The starting design is a 77-residue helical minibinder, modelled against a bacterial methyltransferase small domain-containing protein.

Target sequence: MTDPFPLPRPPFGRRASRAALWSLLSQQERLMDSLLVIDDAWSASRALQPIERGSRLLWQGDWHNGRQVVAAIKRRLRPSATGFADYRRQRGRQVRAVNAVLVALTSQYDVELRRAPDVQQACREAYGPPTGDRLVPLQELLGVIGAHQLRRRGVEVPALGARIHPHYGVFAPTRSEYVELVANTPSRSERAFDIGTGTGVLAAVLARRGLRVTATDLDPRAVECARDNFRRLNLPADVLRTDLFPPGRADLIVCNPPWIPARPITPLDRAVYDEDSRMLTRFLDGARHHLEPGGEVWLILSDLAEHLGLRSRADLLAMVDRAGLIVAGRADIATRHRRSWDRGDALAAARGKEVTSLWRLAEVDRPPGS

Starting design: MSAEEELERLEKRVDSDDSAEKILRDYTKILASLLPGIPAESYFQRMSSRLRRRGKDEEAKGNIKWFIRYLRRILRR

Computed backbone of the complex, before any changes:
């Protein structure tokens, strides 16, 4: 959740309530020396000084020019570190500076700036019903708009032969390599769990292959997103909001956990960052308890963490062994990256070498009589 | 003259040569008429102190202009 900067609620009726006006005066007093109203006369270089002194900037200029100022701040603070830890510190500084540039968002989800787009539907999708006026980071609102556009358009998923429509805050399957691994790995399974389903893309592939799939996610946004995609695809699926595993057992358990064992910097980073490998560890440790005899676990990971020096291959295999599982096979696919990251940093170098794998994991076979 | 009309006139003066402190003084007078019983002089002094810490008159006027515009919007609802 971002750091909201609420404004006083508009009064009901024609008369401002006394409490609302007192709240407004208190806010204005606090804002007089901590907020700075800026406009089209301001460049990114001029804006950075008050940002670094702790000011928040309220953009009152043209919408397009505000976007350009934020983009320029982002470029000026682009991480260039060769080590991943320093990269993350520089990224954190960049995120904080970019998020210091605010716009006013009304209780009707309007932005009253020249050339501002209609953001009402995008905001309803991201924030739900409006609760009052507030200041929001312009960069956050741009992300909300982009998510709405992507949800409408959908993401083509070749392995599925259809589009997946990601919701705000749910990781979009713009990389197809891991989906192809799930589509193409042989299986005789009939009953599958998709753990941490997100948009439901892997569950959809499995359902198209004829499996009965239960998909789970802890995030209610993901559960709704997966249900929406199953409706769009005319696929039967059972999507549950739960922490990892549903009740019962399956003969196939699939998980694509976040691939980098580090702390998220932004809320959307939760799809990529798994601090201390917590989700991965909990998934592996619990999987055998939900696996039918002779069943398999399909773990989707890349070797990005290995290239970043954050988790070795040996550490990964030790986690598998500790979970009571063995590697029954592995399928690899080379990944091809669009440059979504800045060049000349440790993350970009590691992504250039990244290989995505589907690890087939099994229990030591002790069939009880079948 | 209504408080909303007084605020409209004051907002236009922000773009004049009037100082931020003069605009702020008139703003607090309008607030006093809207909220009888507020300690208007104490509020003005605290706001004026914060205004002086900024050190840049035009930046302070930008904030005051936005405060006026926002209050006008609330009053029109």
């Amino acid at each position: 959740m971002t750091d909201p900067f609420p404004l006083p609620r508009p009064p009901f009726g024609r008369r401002a309530s006394r409490a609302a006006l007192w709240s407004l005066l208190s806010q204005q007093e606090r804002l007089m020396d901590s907020l700075l109203v800026i406009d089209d006369a301001w460049s990114a270089s001029r804006a950075l000084q008050p940002i670094e002194r702790g000011s928040r900037l309220l953009w009152q200029g043209d919408w397009h020019n505000g976007r350009q100022v934020v983009a320029a701040i982002k470029r000026r603070l682009r991480p260039s570190a060769t080590g991943f830890a320093d990269y993350r510190r520089q990224r954190g500084r960049q995120v904080r500076a970019v998020n210091a540039v605010l716009v006013a968002l009304t209780s009707q989800y309007d932005v009253e700036l020249r050339r501002a787009p209609d953001v009402q539907q995008a905001c309803r999708e991201a924030y739900g019903p409006p609760t009052g006026d507030r200041l929001v980071p312009l960069q956050e609102l741009l992300g909300v708009i982009g998510a709405h556009q992507l949800r409408r358009r959908g993401v083509e998923v070749p392995a599925l032969g259809a589009r997946i429509h990601p919701h705000y805050g749910v990781f979009a399957p713009t990389r197809s390599e891991y989906v192809e691994l799930v589509a193409n790995t042989p299986s005789r399974s009939e009953r599958a769990f998709d753990i941490g389903t997100g948009t439901g893309v892997l569950a959809a592939v499995l359902a198209r292959r004829g499996l009965r799939v239960t998909a789970t996610d802890l995030d209610p946004r993901a559960v709704e997103c997966a249900r929406d995609n199953f409706r769009r695809l005319n696929l039967p699926a059972d999507v549950l909001r739960t922490d990892l595993f549903p009740p019962g057992r399956a003969d196939l358990i699939v998980c694509n956990p976040p691939w980098i064992p580090a702390r998220p910097i932004t809320p959307l980073d939760r799809a990529v960052y798994d601090e201390d490998s917590r989700m991965l560890t909990r998934f592996l440790d619990g999987a055998r308890h939900h696996l039918e005899p002779g069943g398999e676990v399909w773990l989707i990971l890349s070797d990005l963490a290995e290239h970043l020096g954050l988790r070795s291959r040996a550490d990964l295999l030790a986690m598998v062994d500790r979970a009571g599982l063995i590697v029954a096979g592995r399928a690899d696919i080379a990944t091809r990256h669009r440059r979504s990251w800045d060049r000349g940093d440790a993350l970009a170098a590691a992504r250039g070498k990244e290989v995505t794998s589907l690890w087939r994991l099994a229990e030591v076979d002790r069939p009880p009589g079948s | 003259m209504s408080a909303e009309e007084e605020l409209e006139r004051l907002e236009k003066r922000v773009d004049s040569d009037d100082s931020a402190e003069k605009i702020l003084r008139d703003y607090t007078k309008i607030l006093a008429s809207l909220l009888p019983g507020i300690p208007a002089e104490s509020y003005f002094q605290r706001m004026s102190s914060r205004l002086r810490r900024r050190g840049k008159d035009e930046e302070a006027k930008g904030n005051i202009k936005w405060f006026i515009r926002y209050l006008r919007r609330i009053l029109r609802r």

The binder lies along a helical stretch of the target, from Leu21 to Asp33. Its second helix and the following loop cover the target's Leu21, Trp22 and Leu25, while arginines on its third helix pair with the target's Glu29 and Asp33. Its fourth helix reaches from the target's Met32 across neighboring strands to Leu7 and Asp133.

All structures and outcomes here are computed: structure prediction decides each verdict, and nothing is measured in the lab. Each mutant is built on, and compared with, the best design so far, called the reference. Edits always refer to binder residues.

## Mutant 1

With L51I, R53A and F67A, the modelled interface deteriorates sharply. In the reference, Leu51 grazes the target's Met32, Arg53 forms a salt bridge with its Asp33, and Phe67 rests against its Gln28, Leu31 and Met32. The mutant cannot be placed reliably. Losing a charge pair and a large ring could both hurt, but their effects cannot be separated.

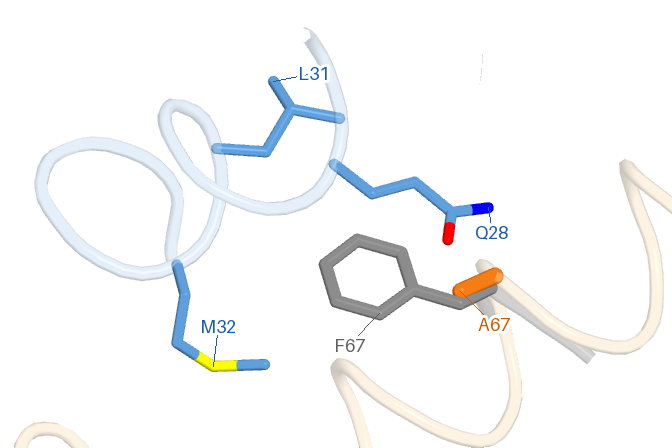
F67A near the target's Gln28, Leu31 and Met32, with the old side chain in gray, the new one in orange and target residues in blue. Dashes in these pictures mark polar contacts in a single prediction; the discussion ignores those that don't recur across predictions.

## Mutant 2

N63E is predicted to diminish binding. Asn63 hydrogen-bonds to the target backbone at Met32, Leu35 and Val37, whereas glutamate merely leans on Met32 and Val37. A charge probably sits poorly among these nonpolar residues without those bonds. A new salt bridge from the binder's Glu59 to the target's Arg46 does not make up the difference.

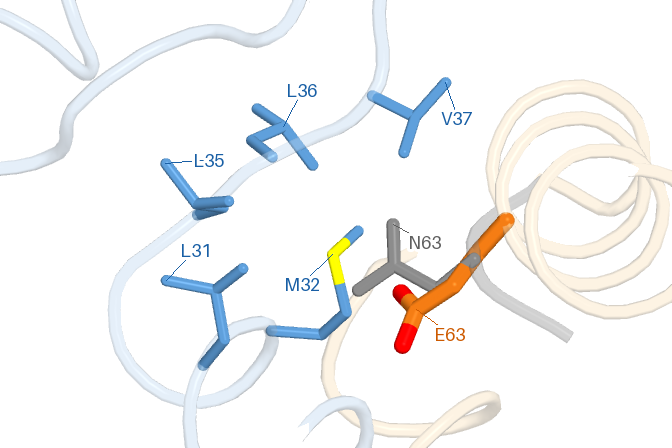
N63E beside the target's Met32, Leu35 and Val37.

## Mutant 3

I38L gives a predicted gain. Isoleucine in this binder loop touches the target's Trp22, and leucine reaches Leu25 as well. Branching farther from the backbone seems to fit this hydrophobic patch better, even though the binder's Pro36 loses its backbone hydrogen bond to the target's Arg18. This mutant becomes the reference.

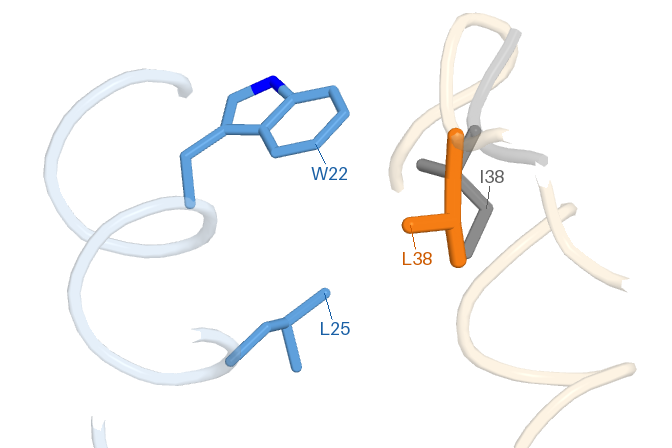
I38L with the target's Trp22 and Leu25.

## Mutant 4

Combining L38N, I74V and L75N makes the design far less likely to bind, by the model. No dependable pose emerges. Asparagine puts a polar group where Leu38 covers the target's Trp22 and Leu25, and valine shortens a side chain that meets its Pro10 and Ala16. Leu75 has no consistent target contact to lose. Reduced hydrophobic cover is a plausible cause.

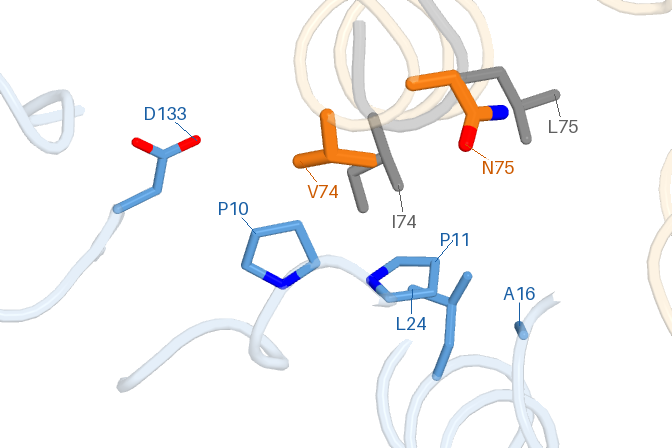
I74V and L75N, shown with the target's Pro10, Pro11 and Ala16.

## Mutant 5

L24F produces a large predicted loss. The binder's Leu24 only brushes the target's Met32, and phenylalanine makes fuller contact. Elsewhere, though, the binder's Leu38 and Tyr43 lose interactions with the target's Leu25, and its Arg54 slips off Asp33. The bulkier ring may displace its neighbors at a cost greater than its own contribution.

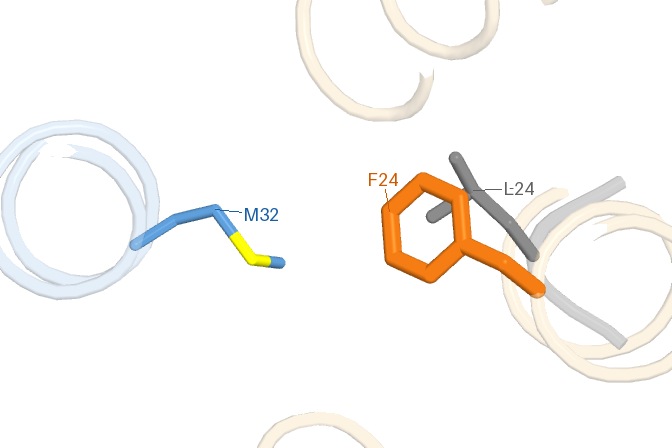
L24F next to the target's Met32.

## Mutant 6

Under M47P, A60F and Y70K, the modelled interaction gets much weaker, leaving no trustworthy pose. In the reference, Met47 lies over the target's Gln28, Glu29 and Met32. Tyr70 touches its Leu7 and Leu24 and hydrogen-bonds to Asp133 and the Pro8 backbone, while Ala60 makes no lasting contact. Proline could disrupt the third helix and lysine lacks tyrosine's flat ring, so there are several suspects.

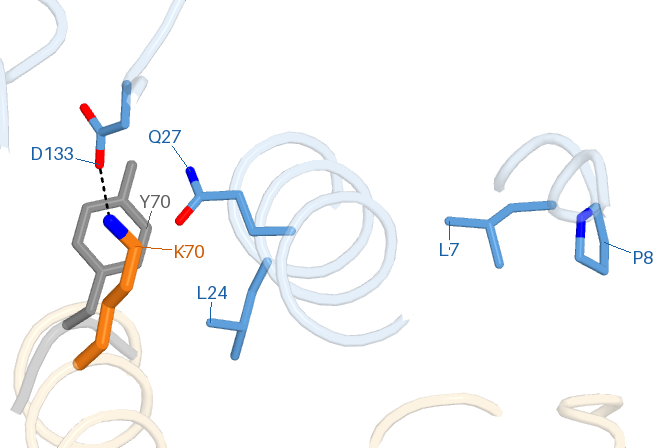
Y70K among the target's Leu7, Pro8, Leu24 and Asp133.

## Mutant 7

L31I, L35Y and E59F together are predicted to diminish binding greatly. Ile31 keeps the contact with the target's Leu25. Tyr35 gains a hydrogen bond to the target's Ala16 backbone but gives up Trp22 and Leu25, both of which leucine reaches. Phe59 retains the target's Leu36 and adds its Trp42, at the price of a negative charge. These contacts do not single out a cause.

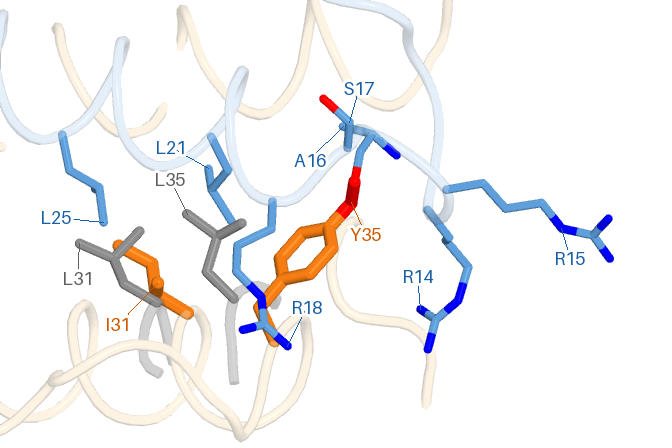
L35Y and L31I near the target's Ala16, Arg18, Leu21 and Leu25.

## Mutant 8

F67K alone brings a steep predicted loss, and the binder no longer settles into a credible pose. Phe67 normally nestles against the target's Gln28, Leu31 and Met32. Lysine replaces that rigid, nonpolar ring with a flexible, charged chain, which is probably costly to bury. This edit shows that the position matters in its own right.

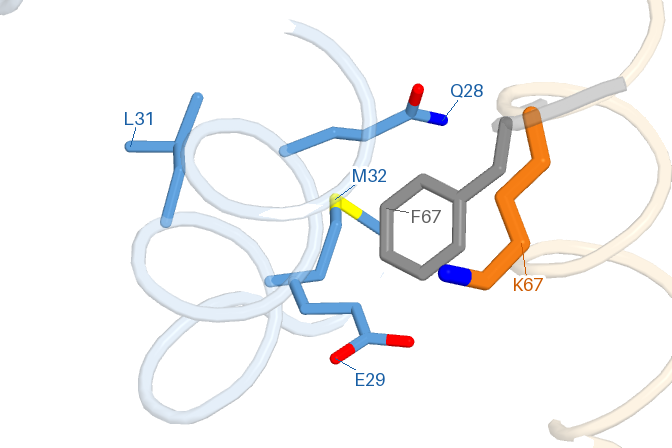
F67K by the target's Gln28, Leu31 and Met32.

## Mutant 9

With P36E, E59R and F67H, predicted binding falls a long way, and the placement is too uncertain to read new contacts. Pro36 only skims the target's Arg18 in the reference, and Glu59 lies against its Leu36. Histidine keeps a ring at binder position 67, but a smaller, more polar one. That may suit the target's Leu31 and Met32 poorly, although the charge reversal or the lost proline could also contribute.

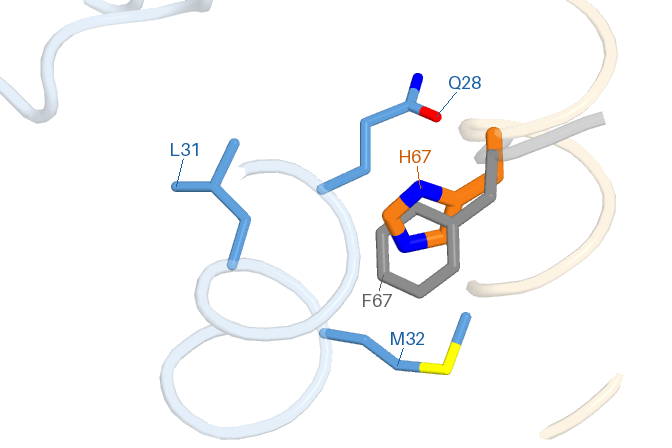
F67H facing the target's Gln28, Leu31 and Met32.

## Mutant 10

The modelled interface improves with L35Y, L51I and N63I. Tyr35 now sits against the target's Pro10 and Leu21, leaving Arg18, Trp22 and Leu25. Ile51 engages the target's Met32 more fully than leucine does, and Ile63 trades backbone hydrogen bonds for nonpolar contact with the target's Met32 and Leu35.

Better hydrophobic cover around Met32 is a reasonable explanation, though no edit is isolated. L35Y and L51I both appear in earlier losing mutants, so a combination's result need not apply to each member. All three edits enter the reference.

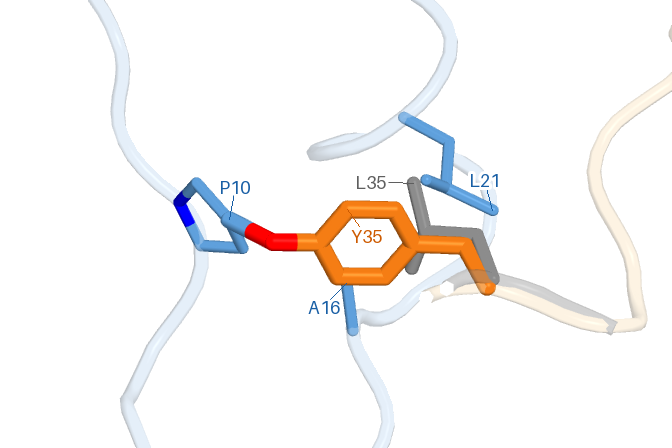
L35Y near the target's Pro10, Ala16 and Leu21, with the old binder laid onto the new pose.

## Mutant 11

S42M and Y43F make the design more likely to bind, by the model. Ser42 has no stable target contact, while the longer methionine reaches the target's Trp22. Phe43 loses tyrosine's hydrogen bond to the target's Gln28 but lies against Leu25, Gln28 and Glu29. The binder's Leu34 and Tyr35 also gain hydrogen bonds to the target backbone at Gly13 and Pro10, respectively. Added nonpolar contact and a better-seated target loop may both help. The pair is carried forward.

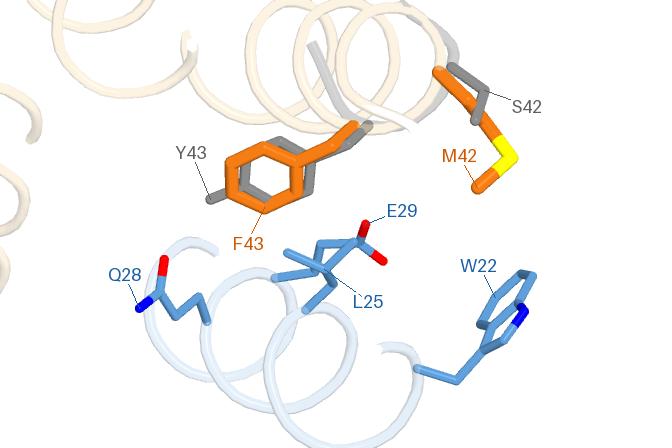
Y43F and S42M along the target's Trp22, Leu25, Gln28 and Glu29.

## Mutant 12

A60S with F67I yields a predicted loss. Position 60 stays at the fringe of the target's Met32, and Ile67 still meets its Gln28 and Leu31. Farther away, the binder's hydrogen bonds to the target's Gly13 and Pro10 disappear. Isoleucine may fill the space less well than phenylalanine, but the serine could share the blame.

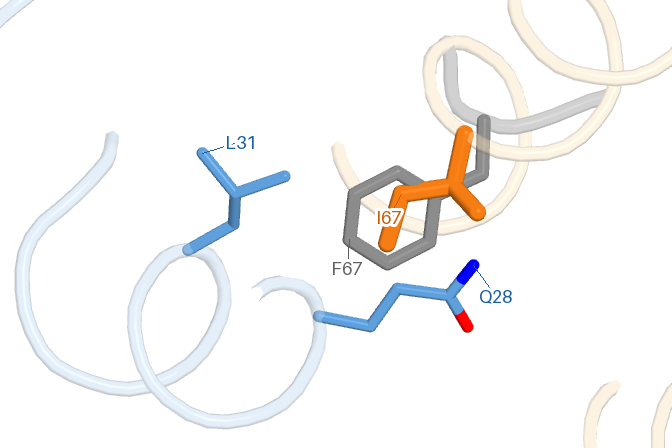
F67I against the target's Gln28 and Leu31.

## Mutant 13

After I64Y and F67Y, the modelled interaction gets far weaker. The local partners are unchanged: the target's Met32 for position 64, and its Gln28 and Leu31 for position 67. Extra bulk and hydroxyl groups may be hard to accommodate here. The binder again loses its hydrogen bonds to the target's Gly13 and Pro10, with Tyr35 switching to the target's Pro11.

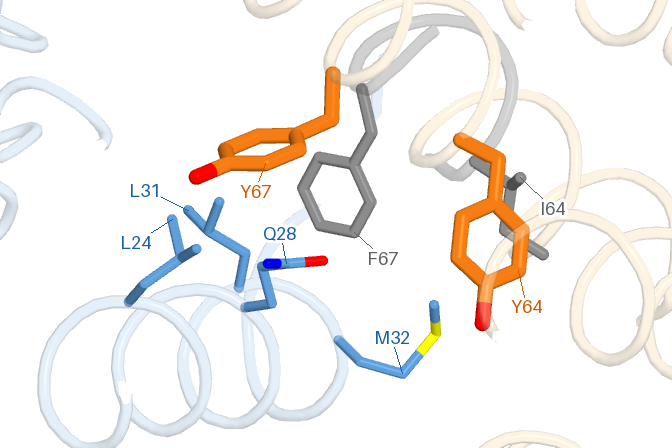
F67Y and I64Y around the target's Gln28, Leu31 and Met32.

## Mutant 14

E59A causes a large predicted drop in binding. Glutamate lies against the target's Leu36, which alanine hardly reaches, and the distant hydrogen bonds to the target's Gly13 and Pro10 are lost too. Size alone seems an incomplete explanation, since phenylalanine and arginine here also belong to losing mutants. The negative charge may matter, but the contacts do not explain so large an effect.

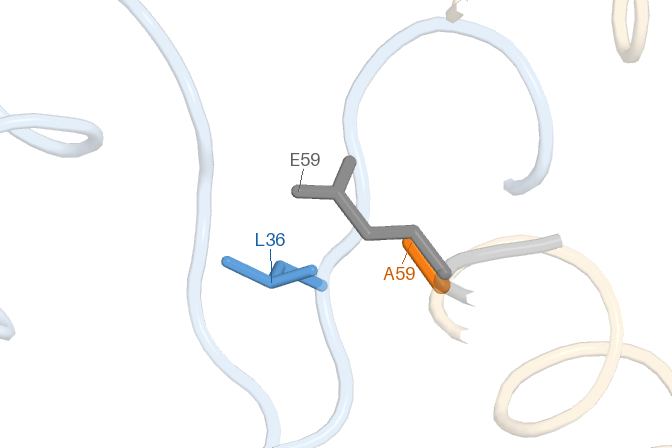
E59A beside the target's Leu36.

## What the target wants

The best design overall is mutant 11, which carries L35Y, I38L, S42M, Y43F, L51I and N63I. Its modelled interface is confident, and it is predicted to bind far better than the start.

Final design: MSAEEELERLEKRVDSDDSAEKILRDYTKILASLYPGLPAEMFFQRMSSRIRRRGKDEEAKGIIKWFIRYLRRILRR

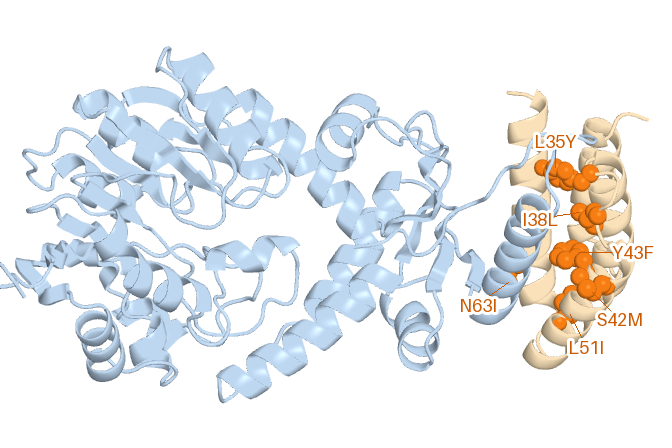
The final complex, with the target in pale blue, the binder in pale orange and side chains that differ from the start as orange spheres.

The predictions favor well-fitted nonpolar side chains along the target helix. The binder's Leu38, Met42 and Phe43 cover the target's Trp22 and Leu25, while Met47, Ile51, Ile63 and Ile64 surround its Met32. Phenylalanine is preferred at binder position 67, against the target's Gln28 and Leu31. Among the gains, only I38L is demonstrated on its own.

Around this core, the favored design keeps Arg46, Arg50 and Arg53 opposite the target's Glu29 and Asp33, and Glu59 against its Leu36. The aromatic Tyr35, Trp66 and Tyr70 extend the interface to the target's loops and strands, although their individual contributions remain untested.

The clearest things to avoid, by the model, are lysine at binder position 67, glutamate at 63, phenylalanine at 24 and alanine at 59. Extra bulk helps only where it appears to fit, and a new local contact can come with losses elsewhere in the interface.